Engineer: The target is a PepSY domain-containing protein from Planctomycetota: MAAQKQEEKHPDHDKPVHPQMNGIVGEQVMHQLGQPSGLLRVQVRKLWEDRYRVNIFVGVDAACATVAHSYFLVVDGEGKIVASTPKITRKY
The starting antibody Fv is: VH: EVQLLESGGGLVQPGGSLRLSCAASGFISSKDYMNWVRQAPGKGLEWVSSISGRFGFTYYADSLKGRFTISRDNSKNTLYLQMNSLRAEDTAVYYCARTDIDGRTIWGQGTLVTVSS VL: QSVLTQPPSASGTPGQRVTISCTGTSSNLGDDTYVSWYQQLPGTAPKLLIYGNSNRPSGVPNRFSGSKSGTSASLAISGLRSEDFADYYCGTRDSDWTEMVFGGGTRLEIK

A model of the two together, with the target as the first chain:
Amino acid sequence: MAAQKQEEKHPDHDKPVHPQMNGIVGEQVMHQLGQPSGLLRVQVRKLWEDRYRVNIFVGVDAACATVAHSYFLVVDGEGKIVASTPKITRKY
Amino acid sequence: EVQLLESGGGLVQPGGSLRLSCAASGFISSKDYMNWVRQAPGKGLEWVSSISGRFGFTYYADSLKGRFTISRDNSKNTLYLQMNSLRAEDTAVYYCARTDIDGRTIWGQGTLVTVSS
Amino acid sequence: QSVLTQPPSASGTPGQRVTISCTGTSSNLGDDTYVSWYQQLPGTAPKLLIYGNSNRPSGVPNRFSGSKSGTSASLAISGLRSEDFADYYCGTRDSDWTEMVFGGGTRLEIK
Repeated sequence: MAAQKQEEKHPDHDKPVHPQMNGIVGEQVMHQLGQPSGLLRVQVRKLWEDRYRVNIFVGVDAACATVAHSYFLVVDGEGKIVASTPKITRKY
Repeated sequence: EVQLLESGGGLVQPGGSLRLSCAASGFISSKDYMNWVRQAPGKGLEWVSSISGRFGFTYYADSLKGRFTISRDNSKNTLYLQMNSLRAEDTAVYYCARTDIDGRTIWGQGTLVTVSS
Repeated sequence: QSVLTQPPSASGTPGQRVTISCTGTSSNLGDDTYVSWYQQLPGTAPKLLIYGNSNRPSGVPNRFSGSKSGTSASLAISGLRSEDFADYYCGTRDSDWTEMVFGGGTRLEIK
């Protein structure tokens, strides 16, 4: 995995620049949980600092969508999940 | 500096298949998204598909109805788009694009796909 | 037809300032989204002008600027020059980062 070894930490910036962070966080949840049948949306909300809420919506369409799972997360500066409430376990 | 070069475009009949390739030169991070975006003649940009770098999740525009498959080969630094059941409305220039963690998107030069009998 | 709305055309004279608007929804151009702007010269691939709502990549002149407020974004081009004749596209990813979203494009004419 040479490309990953060549990734350098970005210099300390004043800019709040990780536009992809929501995607990174949501994909980590899905990687750990698995993908449920009928998945409609992985909703990711930044709450404050390094805290996030992720909701997994399932159903046949948006009108019938339900939240199958909801997690409160703490992530590090790379977007790695360091804590989750409830604990994420593989269900799918 | 990363450069992207698409290939594999050409003339194909409706119902046919074609595989596009995008060779990347230079460093592609495991956190980059790789994307296919198309542009029909005289029309605007239309997102086709994306693949994430860390876990390889794939995303597709709803209009494709499962006809296209995005994939990547990290050992060859190459992105692919397998296109099946091609239709006249798939005629477009297909661009490969890399989006980095800061949201910067760079584009290849494009490859033309013409679907015509 | 495009998910983001742009005027189909804009015009100005050399030296003038012009703005190009881009309007979306809370899910594709709301608080958790970041707007990019692309310039497409005739017969060429798109080129990044602005990312992260207002950041210019290296090599883009400071007469190009971007802003975002609510569910709308603007590209401003000051000191218009004849080489600014191009199509301009806004683009985002949705707030969950599952799809790229583009405006319909704006053709900028210079007198």
Where is the site?

Analyst: It covers a helical stretch from P19 to H31, strand residues R41 to Q43, and loop residues V17, H18 and G77 to K80. Binder residues carry a VH or VL label and are numbered sequentially along each chain; unlabelled residues are the target's. All structures and binding effects here are computed, not measured.

Engineer: VH F55, in CDR-H2, rests against E27, Q28 and H31. Will VH F55L let the binder engage more strongly?

Analyst: No, less strongly, by prediction. No reliable bound arrangement emerges. Leucine probably cannot replace the ring's broad face against the helix.

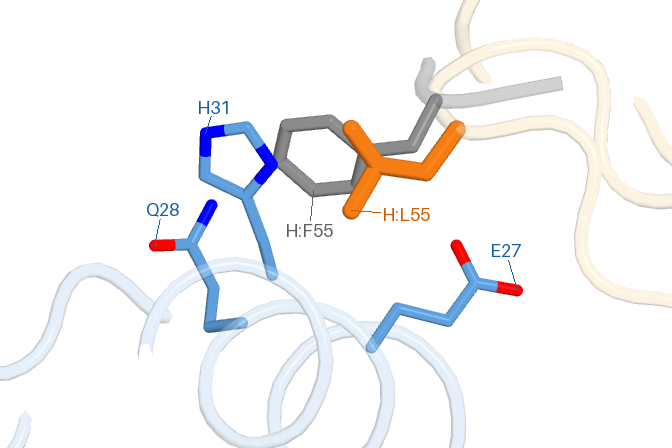
VH F55L beside E27, Q28 and H31, with the old side chain gray, the new one orange and target residues blue. Throughout, dashed lines are the polar contacts of just the one model drawn; some don't hold up in repeat predictions, and the text doesn't count them.

Engineer: VH Y59 hydrogen-bonds to E27, and VH I101, in CDR-H3, contacts H18, Q20 and I24. Rate VH Y59W with VH I101V: helps, hurts or neutral?

Analyst: It is predicted to hurt. Tryptophan finds no lasting contact and valine keeps only H18. The binder moves, gaining a VH F55 backbone bond to E27 but losing those from VH Y33 to E27 and VL D96 to V44. Either swap could be responsible.

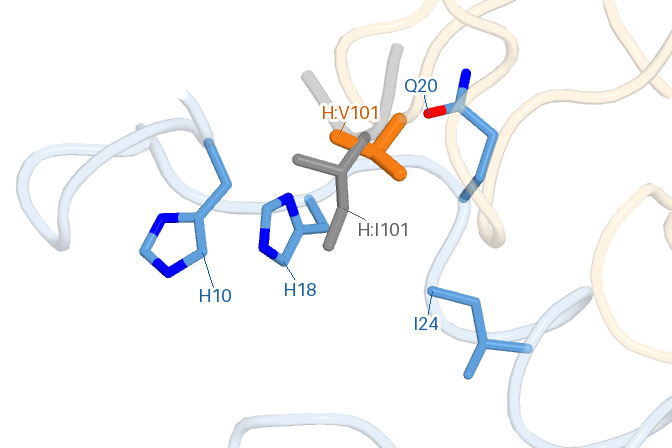
VH I101V with H10, H18, Q20 and I24.

Engineer: Back to VH F55 on the helix, and VL S95, whose backbone bonds to N22. With VH F55A and VL S95T, would binding get stronger?

Analyst: No, predicted binding weakens greatly, and the complex cannot be placed reliably. Losing the ring would fit the leucine result, though the threonine may contribute.

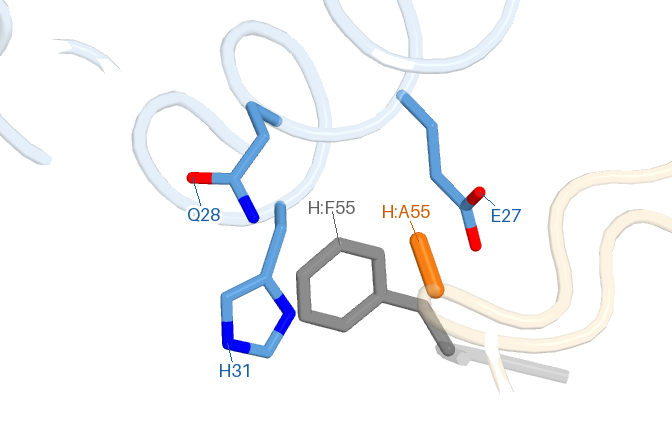
VH F55A with E27, Q28 and H31.

Engineer: Summarise the consequence of VH I101Y alone, replacing the isoleucine against H18, Q20 and I24.

Analyst: Reduced binding is predicted. Tyrosine meets Q20, G23 and I24 but leaves H18, and VH Y33 comes off Q20. The bulky ring seems to fit only by repositioning the binder.

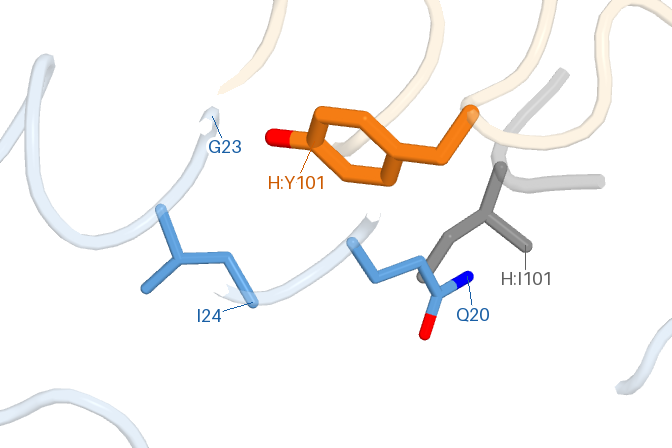
VH I101Y with Q20, G23 and I24, the old binder overlaid on the new pose.

Engineer: VH K31, in CDR-H1, forms a salt bridge with E78. VL D96 forms one with R41 and bonds to the V44 backbone. Does VH K31R with VL D96S raise, lower or preserve binding?

Analyst: It lowers computed binding. The binder shifts, with arginine keeping the E78 bridge and reaching I24, while serine only grazes R41 and V42. Losing the charge pair with R41 is a plausible cost, though not isolated.

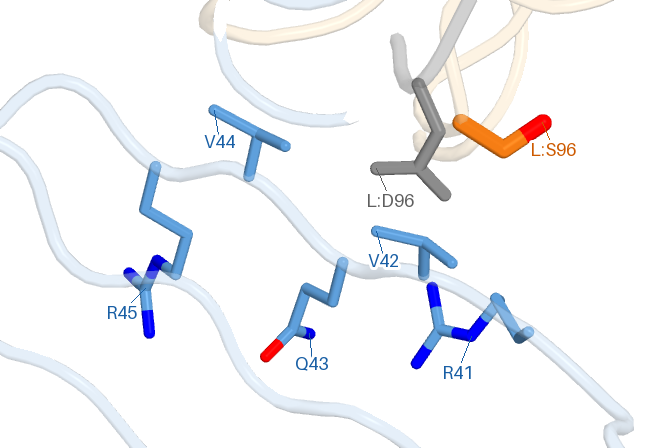
VL D96S with R41, V42, Q43, V44 and R45.

Engineer: Will VH K31L, replacing that lysine paired with E78, let the binder engage more strongly?

Analyst: Yes, far more strongly in the prediction, making this the best design so far. Leucine lies against I24 and E78. The binder resettles, and VH R54 bonds to Q28 and the E78 backbone and touches K80, while the VL bonds to N22 and V44 disappear. Nonpolar contact with I24, plus the new placement, apparently outweighs a salt bridge that water may already weaken.

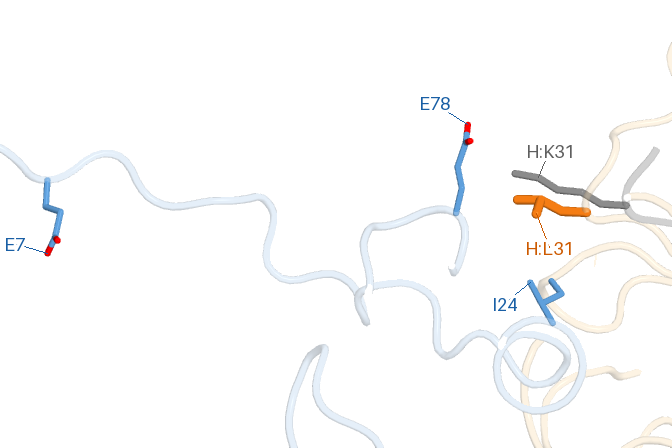
VH K31L with E7, I24 and E78.

Engineer: With VH K31L carried forward, VH I101 contacts H18, M21 and I24 and shares a backbone hydrogen bond with Q20, which VL R93 just brushes. How do VH I101L and VL R93Y rate?

Analyst: The pair is predicted to hurt. Leucine keeps H18, M21 and the backbone bond but trades I24 for Q20. Tyrosine also meets Q20, and VH F57 reaches H31. Isoleucine's shape may suit this spot better, but the swaps cannot be separated.

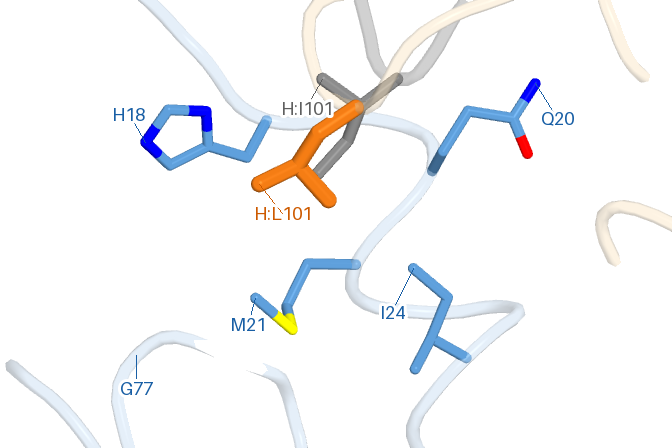
VH I101L with H18, Q20, M21, I24 and G77.

Engineer: VH Y59 bonds to E27, and VL Y34 covers V17 and P19. Would VH Y59A with VL Y34R strengthen binding?

Analyst: No, modelled binding falls sharply, with no dependable pose. Alanine removes a hydroxyl and arginine brings charge to a nonpolar patch; either could matter.

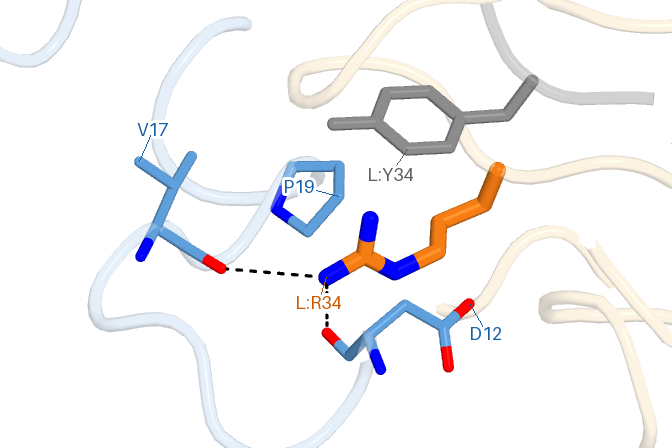
VL Y34R with D12, V17 and P19.

Engineer: VH Y33 lies against Q20 and E27 and hydrogen-bonds to E27. What is the consequence of VH Y33H?

Analyst: Reduced binding, as computed. Histidine only skims E27, probably too short to span those residues as tyrosine does.

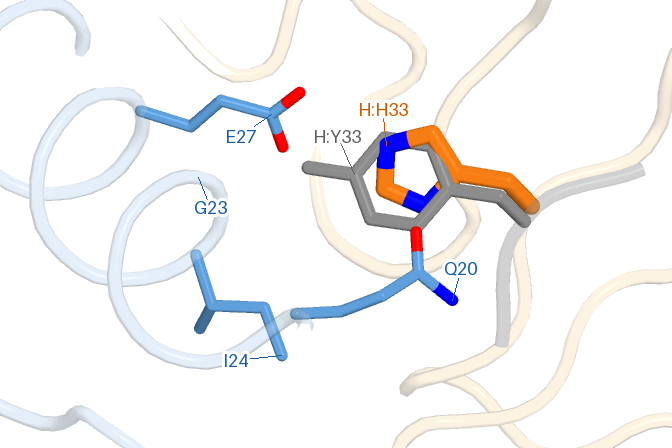
VH Y33H with Q20, G23, I24 and E27.

Engineer: Consider VH F57T, where the ring sits on E27 and M30. Does it raise, lower or preserve binding?

Analyst: It lowers predicted binding greatly, leaving the placement uncertain. In this setting, threonine seemingly cannot make up for the ring's cover of the helix.

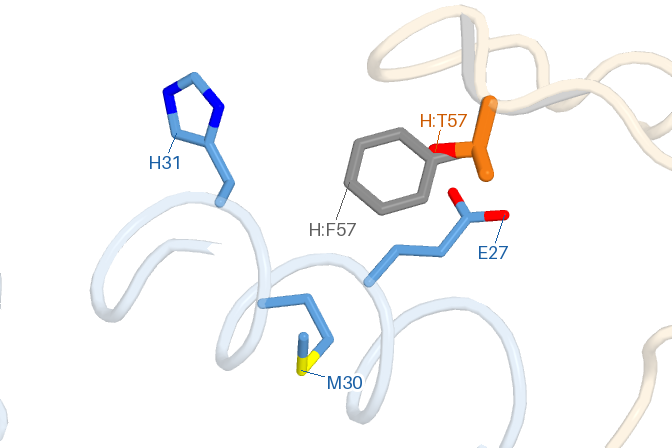
VH F57T with E27, M30 and H31, the variant overlaid on the earlier design's pose.

Engineer: VL S95 now only grazes R41. Will VL S95P make the binder engage more strongly?

Analyst: No, about as strongly, by prediction, so the serine stays. Proline has no persistent contact, and there was probably little to lose.

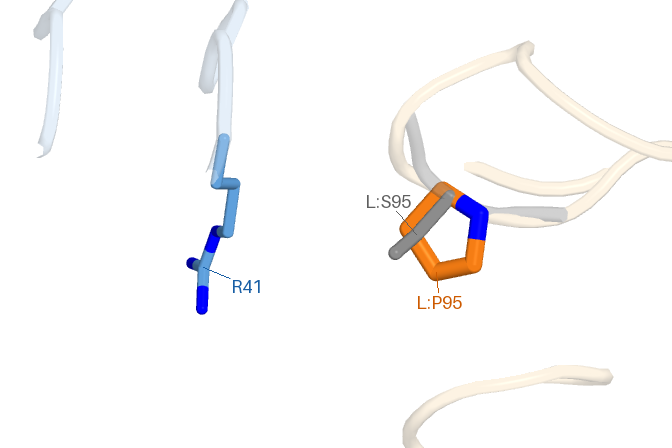
VL S95P with R41.

Engineer: VH S30 has no regular target contact, and VH S52 hydrogen-bonds to E27. Rate VH S30D with VH S52G.

Analyst: It is predicted to help, and both swaps enter the best design so far. Aspartate makes no stable contact and glycine hardly reaches E27. VH F57 gains H31, while VH R54 loses its Q28 bond. The contacts do not explain the gain or say which swap earns it.

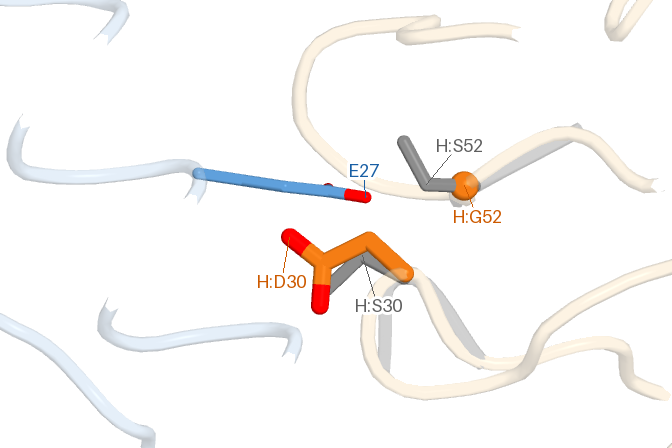
VH S52G and VH S30D, with E27.

Engineer: VH L31 touches I24 and E78, and VL Y34 touches V17 and P19. Would VH L31F with VL Y34F strengthen binding?

Analyst: No, it is expected to weaken. Both phenylalanines keep those partners, but VH I101 loses I24. The larger side chain at VH 31 may crowd it, though the missing VL hydroxyl could also count.

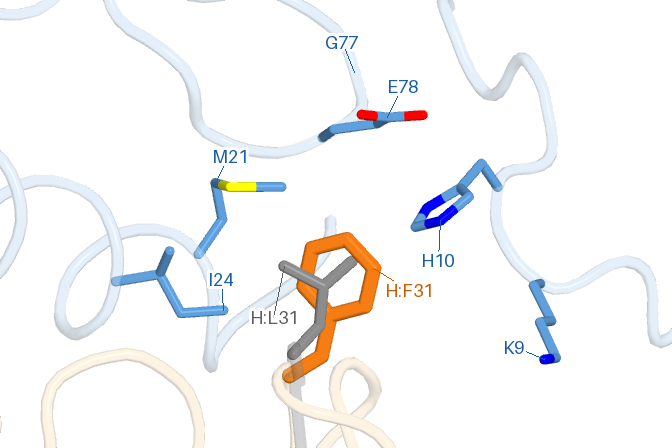
VH L31F with K9, H10, M21, I24, G77 and E78.

Engineer: Summarise VH D30S with VH L31R, reverting the noncontacting aspartate and replacing the leucine on I24 and E78.

Analyst: Greatly reduced binding is predicted. Serine remains out of steady contact. Arginine keeps both partners, adding an E78 salt bridge and a bond to the G77 backbone, yet the binder moves. That fits a preference for leucine over positive charge here, although the reversion may share the cost.

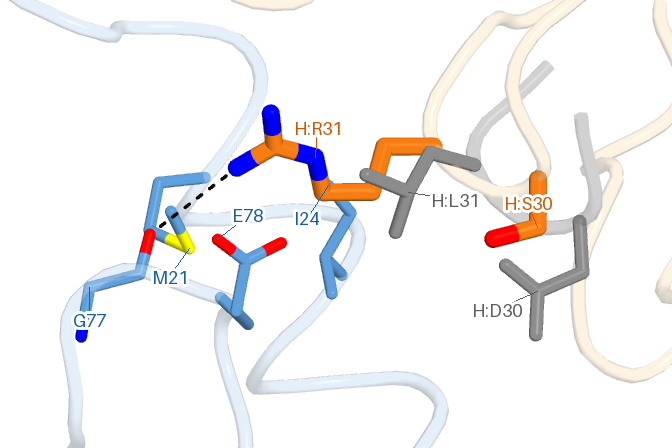
VH L31R and VH D30S with M21, I24, G77 and E78.

Engineer: VH Y33 now contacts Q20 and bonds to E27 and the G23 and I24 backbone. VH F57 covers E27, M30 and H31. Does VH Y33E with VH F57T raise, lower or preserve binding?

Analyst: It roughly preserves computed binding, and is not carried forward. Glutamate bonds to Q20, and threonine bonds to E27 through backbone and side chain, while VH Y59 loses E27. These new bonds may compensate. VH F57T alone was very costly in an earlier background, so its effect appears to depend on its neighbours.

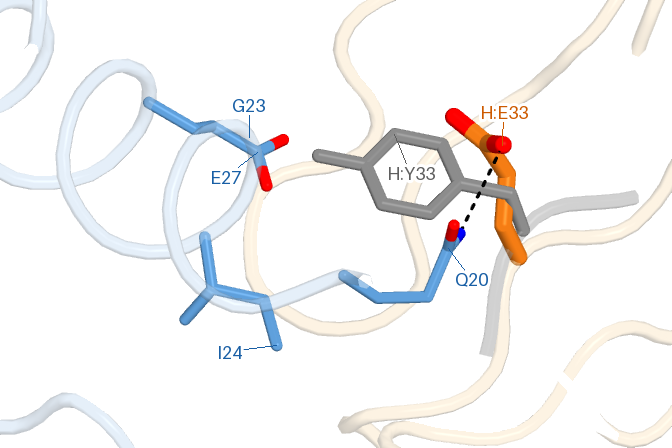
VH Y33E with Q20, G23, I24 and E27.

Engineer: VL R93 has no lasting contact, and VL D96 pairs with R41. Will VL R93S with VL D96L make the binder engage more strongly?

Analyst: No, less strongly, by prediction. Serine bonds to Q20 and leucine touches V42, but the R41 bridge goes and VL W97 loses G23. Both designs lacking this aspartate fare worse, suggesting its charge matters, though each includes another swap.

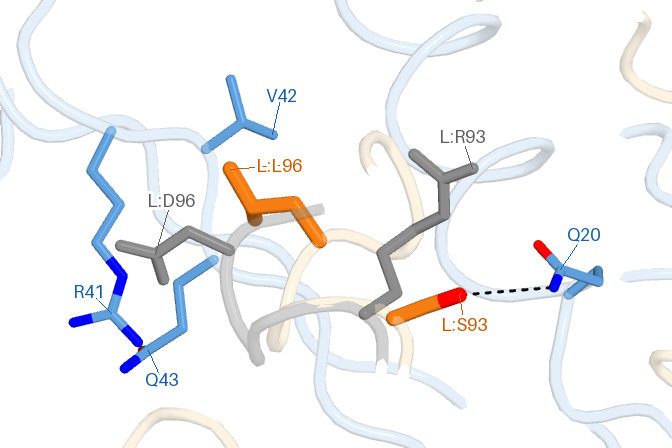
VL D96L and VL R93S with Q20, R41, V42 and Q43.

Engineer: Which design is best overall?

Analyst: The one with VH S30D, VH K31L and VH S52G, predicted to bind far better than the start, with a confidently modelled interface: VH: EVQLLESGGGLVQPGGSLRLSCAASGFISDLDYMNWVRQAPGKGLEWVSSIGGRFGFTYYADSLKGRFTISRDNSKNTLYLQMNSLRAEDTAVYYCARTDIDGRTIWGQGTLVTVSS VL: QSVLTQPPSASGTPGQRVTISCTGTSSNLGDDTYVSWYQQLPGTAPKLLIYGNSNRPSGVPNRFSGSKSGTSASLAISGLRSEDFADYYCGTRDSDWTEMVFGGGTRLEIK

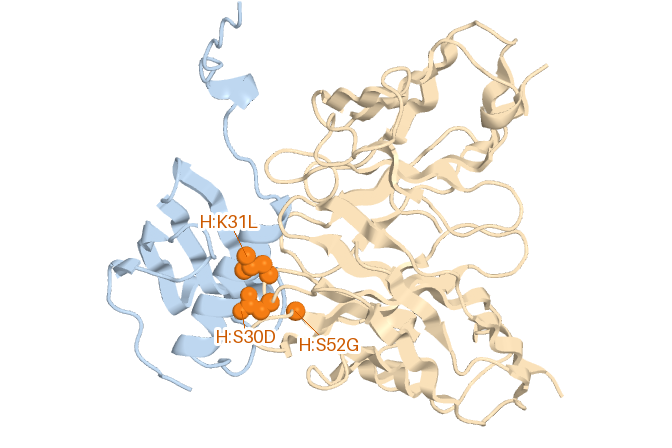
The final complex, with the target pale blue, the binder pale orange and side chains changed from the start as orange spheres.

Engineer: What does this target want from a binder?

Analyst: The predictions favor mostly nonpolar cover along its helix. That means leucine at VH 31 and isoleucine at VH 101 against I24, phenylalanines at VH 55 and VH 57 over E27 to H31, and the rings of VL Y34 and VL W97 around P19. They also favor tyrosines at VH 33 and VH 59 donating hydrogen bonds to E27, and an acid at VL 96 facing R41. VH D30 and VH G52 are supported only as a pair, and several other preferences also rest on paired swaps.

They disfavor shrinking VH F55, reshaping VH I101, or placing positive charge at VH 31 just to pair with E78. Replacing VH Y33 or VH F57 singly is costly in the designs tried, although one joint polar replacement breaks even.